Side-chain edits in a minibinder for a nucleoside diphosphate kinase regulator

The target is the nucleoside diphosphate kinase regulator from Massilia: MLPNITVSTLDLNRIDQLLDRLPFAQASTRDALSDELARAAVLEPWDMPPRVVTMNSKVRFRLEDAGGEWCRTLVYPKDVGQDDDTVSILSPVGSALLGLSEGDRVRWERAGGRSIGLEVVEVVYQPERAGQFHL

The starting design is a 93-residue minibinder: SLLEGAIAVGSFEHKTDAGETLKVRVYFNAKLGIYVVVIEDEDGNEYIIVIKQEEFPDTVEEYEKLVKEVVPELSDADLKRIGTMVLLIIPPN

Computed backbone of the complex, before any changes:
Amino acid sequence: MLPNITVSTLDLNRIDQLLDRLPFAQASTRDALSDELARAAVLEPWDMPPRVVTMNSKVRFRLEDAGGEWCRTLVYPKDVGQDDDTVSILSPVGSALLGLSEGDRVRWERAGGRSIGLEVVEVVYQPERAGQFHL
Amino acid sequence: SLLEGAIAVGSFEHKTDAGETLKVRVYFNAKLGIYVVVIEDEDGNEYIIVIKQEEFPDTVEEYEKLVKEVVPELSDADLKRIGTMVLLIIPPN
């Protein structure tokens, strides 16, 4: 896993607000994502590198250990299911993707000691690269 | 209902080996402490899997079994892909 991710100021602020509103039953999800964001490099949306996974980016990624290749849009919970193939920022795969660049690899552990490896193959669409700063 | 007050955690479509598109939606209901996986076929039938937060399956094989119990006609390849993505959507804790 790379030690730092890159997130925009807009995404950071929105994710922080989302995490503040999570119920106690999701405290471990909040804590894990908060810890990762605390180490993030933070840039303005217009300064985001074009191949970094941001909120609302469409990302092709490969799972190690025969898990296959997937293409998903990283979204806030309110947007899950609006299009096919969305994953919430609150899911393990969603939180793992945020802030990675094309070619980055991350590995995280599930309960029970199994680990999951992921490689970002392509950022197919990034709002910031397209000039769509979600303002 | 099981989805009252639940938040959506992920969704995806999967085209089966038989050519049918399944819509899979995953929710977390904090009040009940459960994850709910809803699989919808092209005819609008819904197949529902309930997972207690404390009893996560931690392998693809376990999720494959859960999916097979509600949609037994799926091929092994279909079960693996659906089970893998559900595993990635549901947090381990």

The binder's first strand pairs, backbone to backbone, with target T86 and S88. Its second helix lies across target W70 and places binder L88 among target L63, V93, W108 and I116. The loop after that helix reaches target P92 and R110.

Nothing here is measured: every structure and outcome is a prediction. Each step edits the template, the highest-ranked design so far.

1. G10Y/P92K replaces a first-strand glycine that grazes target V80, T86, V87 and S88, and a loop proline resting on target R110. Against the template, the pair likely loses on binding. No reliable bound structure emerges. Tyrosine may crowd the paired strands, but the effects of the two edits cannot be separated.

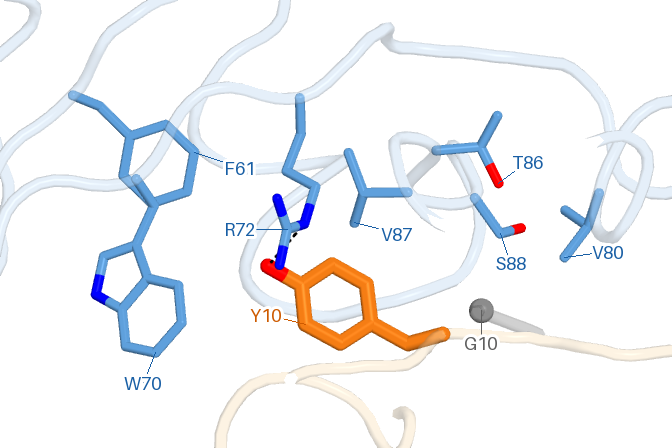
G10Y near target V80, T86, V87 and S88, with the old side chain gray, the new one orange and target residues blue. Here and below, any dashes link polar atoms that lie close in one sampled model; some don't hold up in repeat predictions, and the text doesn't count them.

2. M85F changes a second-helix methionine that lies against target W70. Next to the template, this variant is predicted to bind far better, and it becomes the new template. Phenylalanine keeps the contact, while binder F12, L87 and I89 gain contacts with target W70, I116 and V87, respectively. A rigid, flat ring may fit the tryptophan better than a flexible chain does, settling the neighboring residues too.

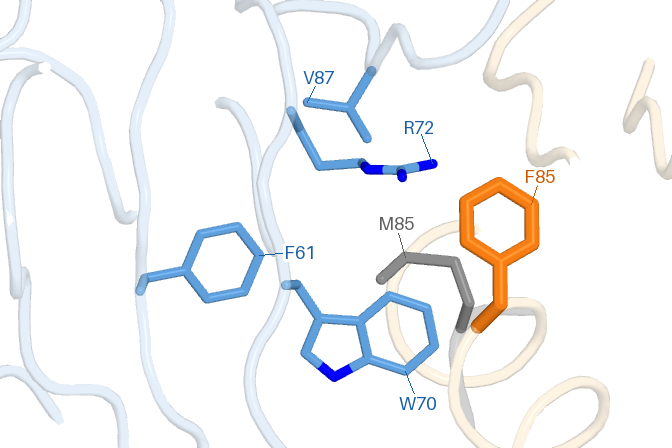
M85F with target F61, W70, R72 and V87.

3. F85I exchanges the ring on target W70 for a branched aliphatic side chain. The edit is expected to weaken binding greatly. The binder can no longer be placed with confidence, which suggests that hydrophobicity alone is insufficient here.

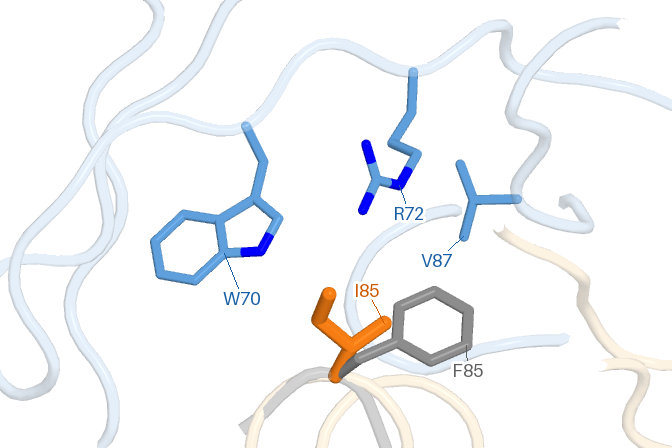
F85I beside target W70, R72 and V87.

4. F85Y adds a hydroxyl to the same ring on target W70. Against the template, it likely loses on binding by a wide margin. The complex is too uncertain to yield contacts. Possibly the site has no room for a group projecting from the ring's tip.

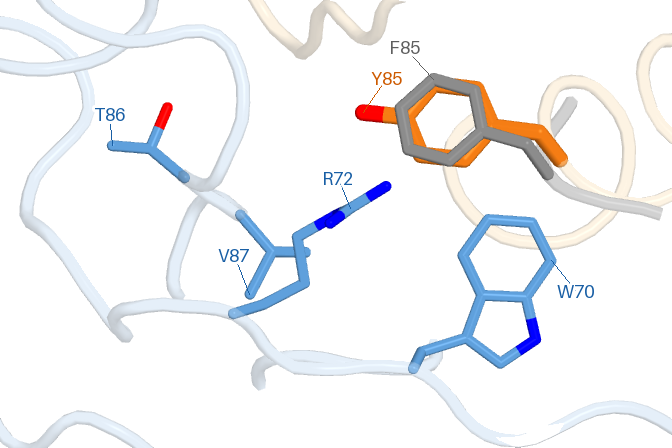
F85Y with target W70, R72, T86 and V87.

5. K15E/F85L reverses a first-strand charge that has no lasting target contact and replaces the ring on target W70 with leucine. The variant is predicted to bind far worse than the template. Its placement is again uncertain. Loss of the ring would agree with step 3, although K15E may contribute.

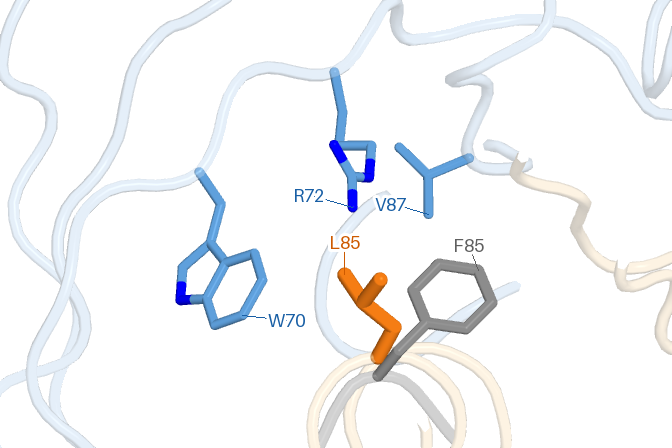
F85L near target W70, R72 and V87.

6. E4S shortens and neutralizes a loop residue with no persistent target partner. It is expected to leave binding about as is, and the template keeps E4. Serine finds no partner either, which probably explains the tie. Elsewhere, binder R81 comes near the likewise positive target R72.

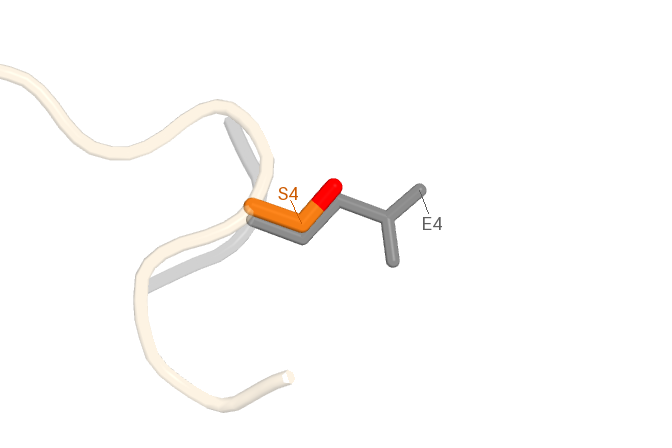
E4S, with no target residue close enough to draw.

7. F85E puts a carboxylate in place of the ring on target W70. Against the template, it likely loses heavily on binding. Glutamate touches and hydrogen-bonds to that tryptophan and forms a salt bridge with target R72. However, binder F12 and I89 lose their contacts with target W70 and V87, and binder R81 nears target R72. The new polar bonds apparently cannot repay the lost packing and the cost of stripping water from a charge.

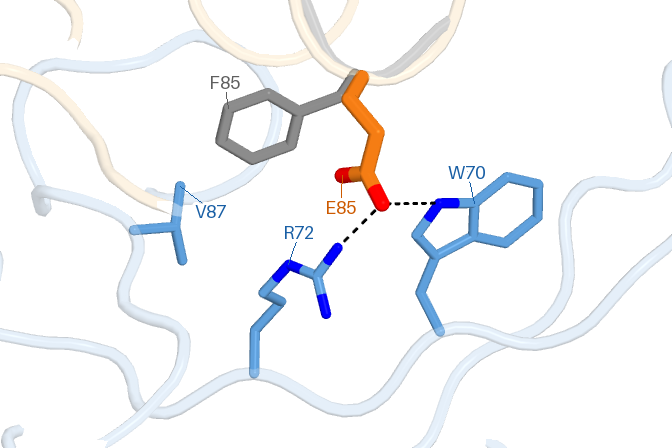
F85E beside target W70, R72 and V87.

8. L79I/R81K alters the second helix, where L79 has no regular target contact and R81 lies on target W70 while hydrogen-bonding to the backbone of target E69. Next to the template, the variant is predicted to bind far worse. Binder I79 remains unengaged, and K81 keeps the packing but loses the hydrogen bond. Lysine's shorter reach may matter, though a β-branched isoleucine could also disturb the helix.

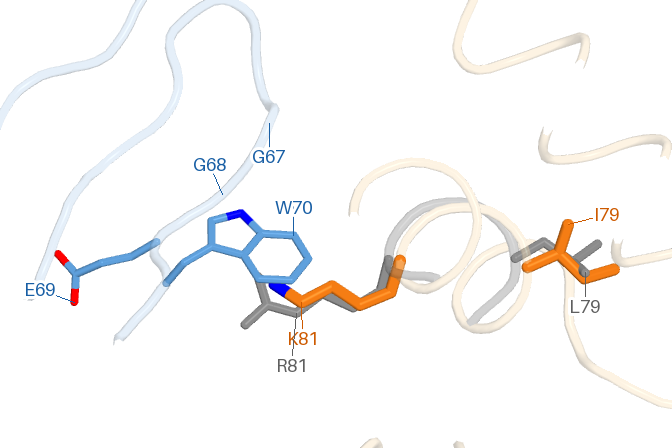
L79I/R81K with target G67, G68, E69 and W70.

9. F12I removes a first-strand ring that touches target W70. It is expected to weaken binding. Isoleucine still reaches the tryptophan, but the strand's hydrogen bonds shift: binder S11 gains one to the backbone of target D83, and binder E13 trades target D85 for D84. The branched side chain may seat the strand less well.

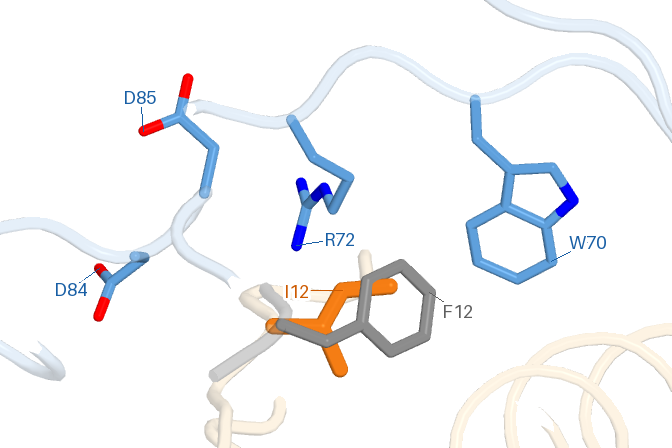
F12I near target W70, R72, D84 and D85.

10. G10F installs a large ring where glycine only brushes target V80, T86 and V87. Against the template, it likely loses a great deal of binding strength. As with the tyrosine in step 1, no dependable complex results. This edit stands alone, so it points more directly to a lack of space at binder position 10.

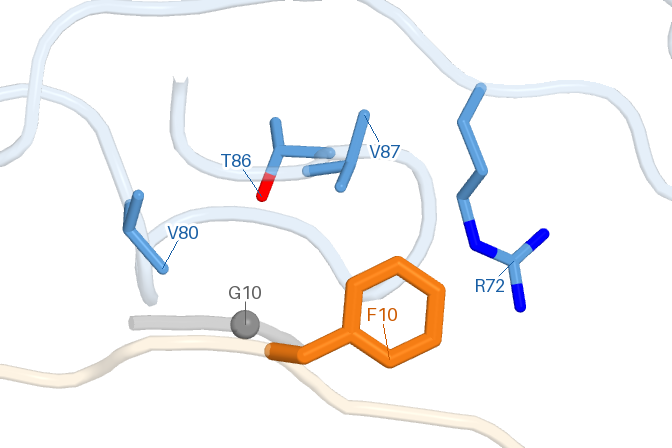
G10F with target R72, V80, T86 and V87.

11. V9Y enlarges a first-strand residue whose backbone pairs with target S88. The variant is predicted to bind better than the template, and the edit is carried forward. Tyrosine preserves the pairing, lies against target L90 and S91, and hydrogen-bonds to target Q26. It seems to reach surface that valine cannot, a benefit that holds even though binder R81 approaches target R72.

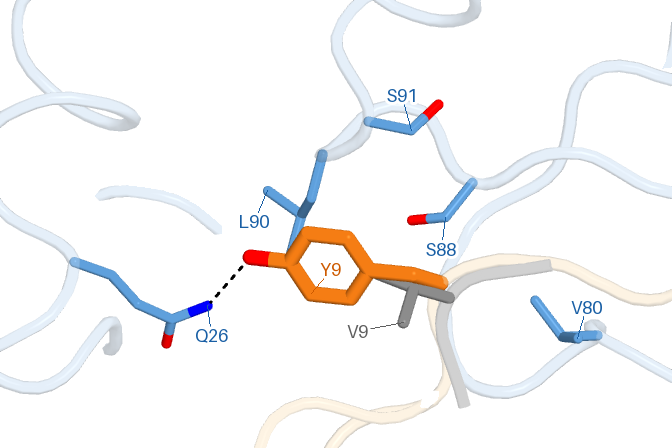
V9Y among target Q26, S88, L90 and S91.

12. F85H substitutes a smaller, polar ring for the phenylalanine on target W70. It is expected to improve binding, and it joins the template. Histidine contacts target W70 and R72 and hydrogen-bonds to the arginine. Binder F12 moves from target W70 to D85, the backbone of binder L87 bonds to target R110, and binder S11 loses side-chain bonds to target G81 and T86. Histidine plausibly offers polarity in a compact, flat shape, whereas glutamate lacks the ring and tyrosine may be too long.

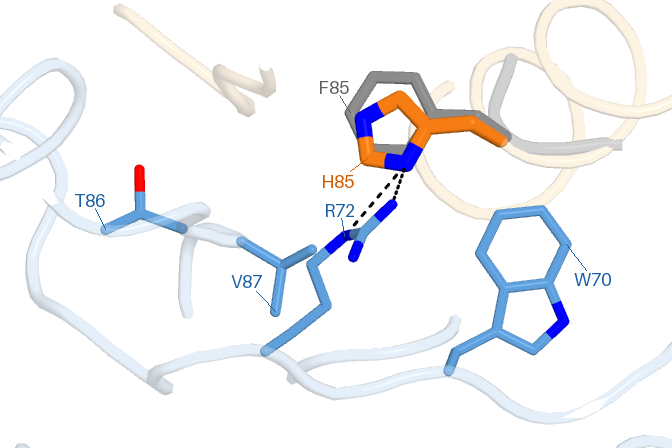
F85H beside target W70, R72, T86 and V87.

13. F12M/P91V replaces the strand ring now touching target D85 and a loop proline resting on target P92. Against the template, the pair likely wins on binding, and both edits are kept. Binder M12 lies on target R72, which binder H85 no longer contacts. Binder V91 packs against target W108 and hydrogen-bonds to it through its own backbone. Binder N93 also reaches that tryptophan, while binder S11 and K80 bond to the target backbone at G81 and A66. Removing proline may free the loop, and methionine may adapt well to the arginine, but neither edit is tested alone.

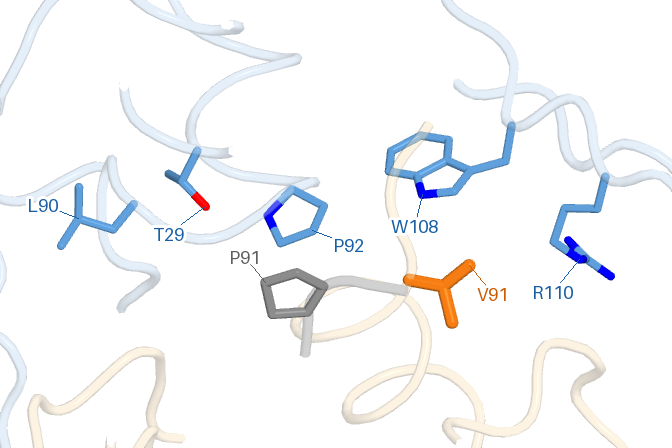
P91V near target P92, W108 and R110.

14. E13Y/R81Y changes a strand glutamate whose backbone bonds to target D85, and the helix arginine that engages target E69 and W70 close to target R72. The variant is predicted to bind about as well as the template, which stays unchanged. Binder Y13 keeps its backbone bond, and Y81 keeps the tryptophan contact but not the bond to target E69. Binder H85 regains its bond to target R72, while binder S11 and K80 lose theirs to target G81 and A66. Relief of charge repulsion may offset the losses.

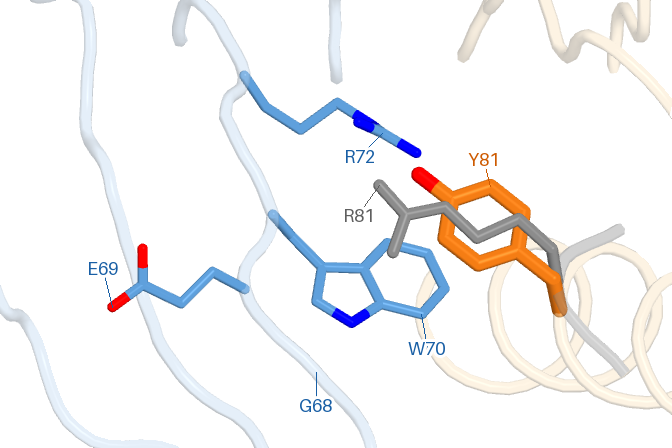
R81Y with target G68, E69, W70 and R72.

15. A8L/V91W enlarges both a strand alanine on target V80 and the loop valine on target W108. The pair is expected to weaken binding sharply. Leucine still meets target V80. Tryptophan spreads over target W108, R110, R114 and I116 but forfeits the backbone hydrogen bond, and binder F28 leaves target Q26. Added bulk at either position may push the binder out of alignment.

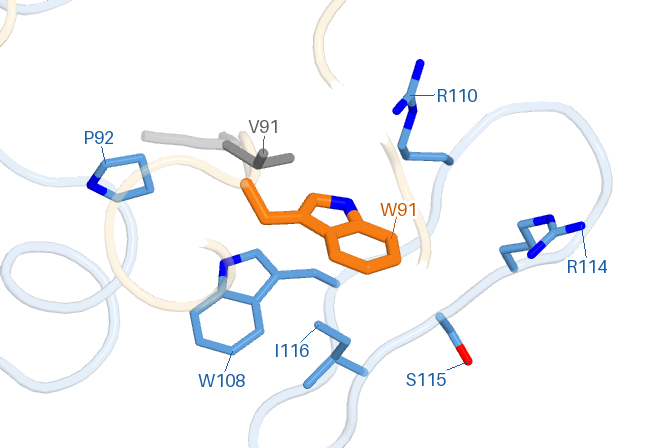
V91W among target W108, R110, R114 and I116.

16. V91L, on its own, lengthens the valine that touches and bonds to target W108. Against the template, it likely loses on binding. Leucine contacts target W108, R110 and I116, but the backbone bond again disappears. Binder L88 gains target F61 and W70 while losing target W108 and its backbone bond with target V93. A larger residue at binder position 91 thus appears to displace the end of the helix.

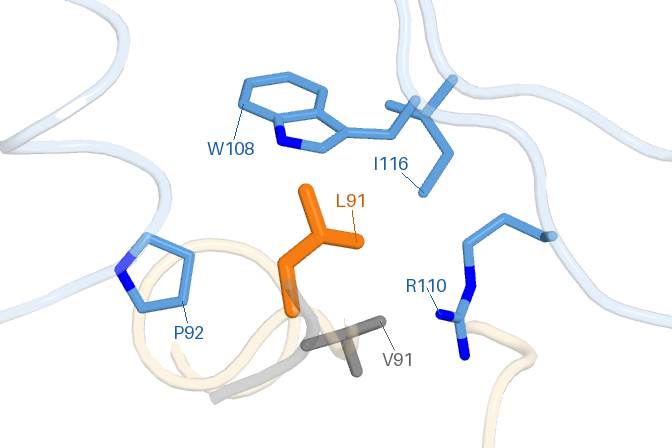
V91L beside target P92, W108, R110 and I116.

The best design is the template from step 13. It differs from the start by V9Y/F12M/M85H/P91V, has a confidently modelled interface and is predicted to bind far better: SLLEGAIAYGSMEHKTDAGETLKVRVYFNAKLGIYVVVIEDEDGNEYIIVIKQEEFPDTVEEYEKLVKEVVPELSDADLKRIGTHVLLIIVPN

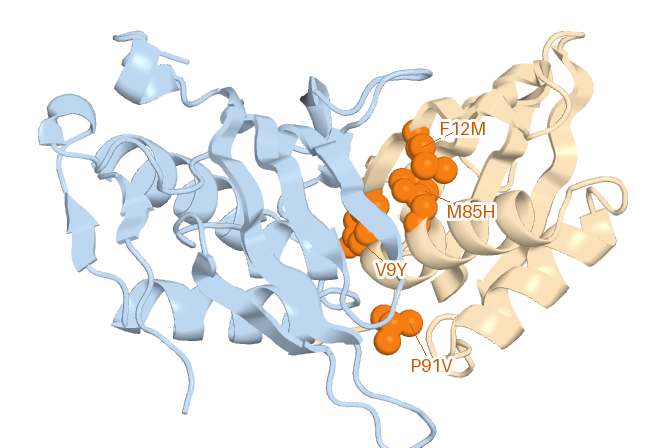
The final complex, with the target pale blue, the binder pale orange and the side chains that differ from the start as orange spheres.

Along the binder's first strand, the predictions favor backbone pairing of positions 9 and 11 with target S88 and T86. Position 9 benefits from a tyrosine that reaches target Q26, L90 and S91, while position 10 is better left as glycine than given a ring. At position 12, methionine is favored in combination with binder V91, and isoleucine fares worse than phenylalanine.

On the binder's second helix, the predictions favor a compact aromatic ring at position 85 against target W70, with histidine ahead of phenylalanine. Isoleucine, tyrosine, glutamate and probably leucine are disfavored there. Binder R81 and T84 share that tryptophan, and binder L88, never edited, sits among target L63, V93 and W108. In the following loop, valine at binder position 91 permits a backbone bond to target W108 that larger side chains lose. Throughout, the predictions argue against adding bulk or a salt bridge at the expense of existing packing and backbone hydrogen bonds.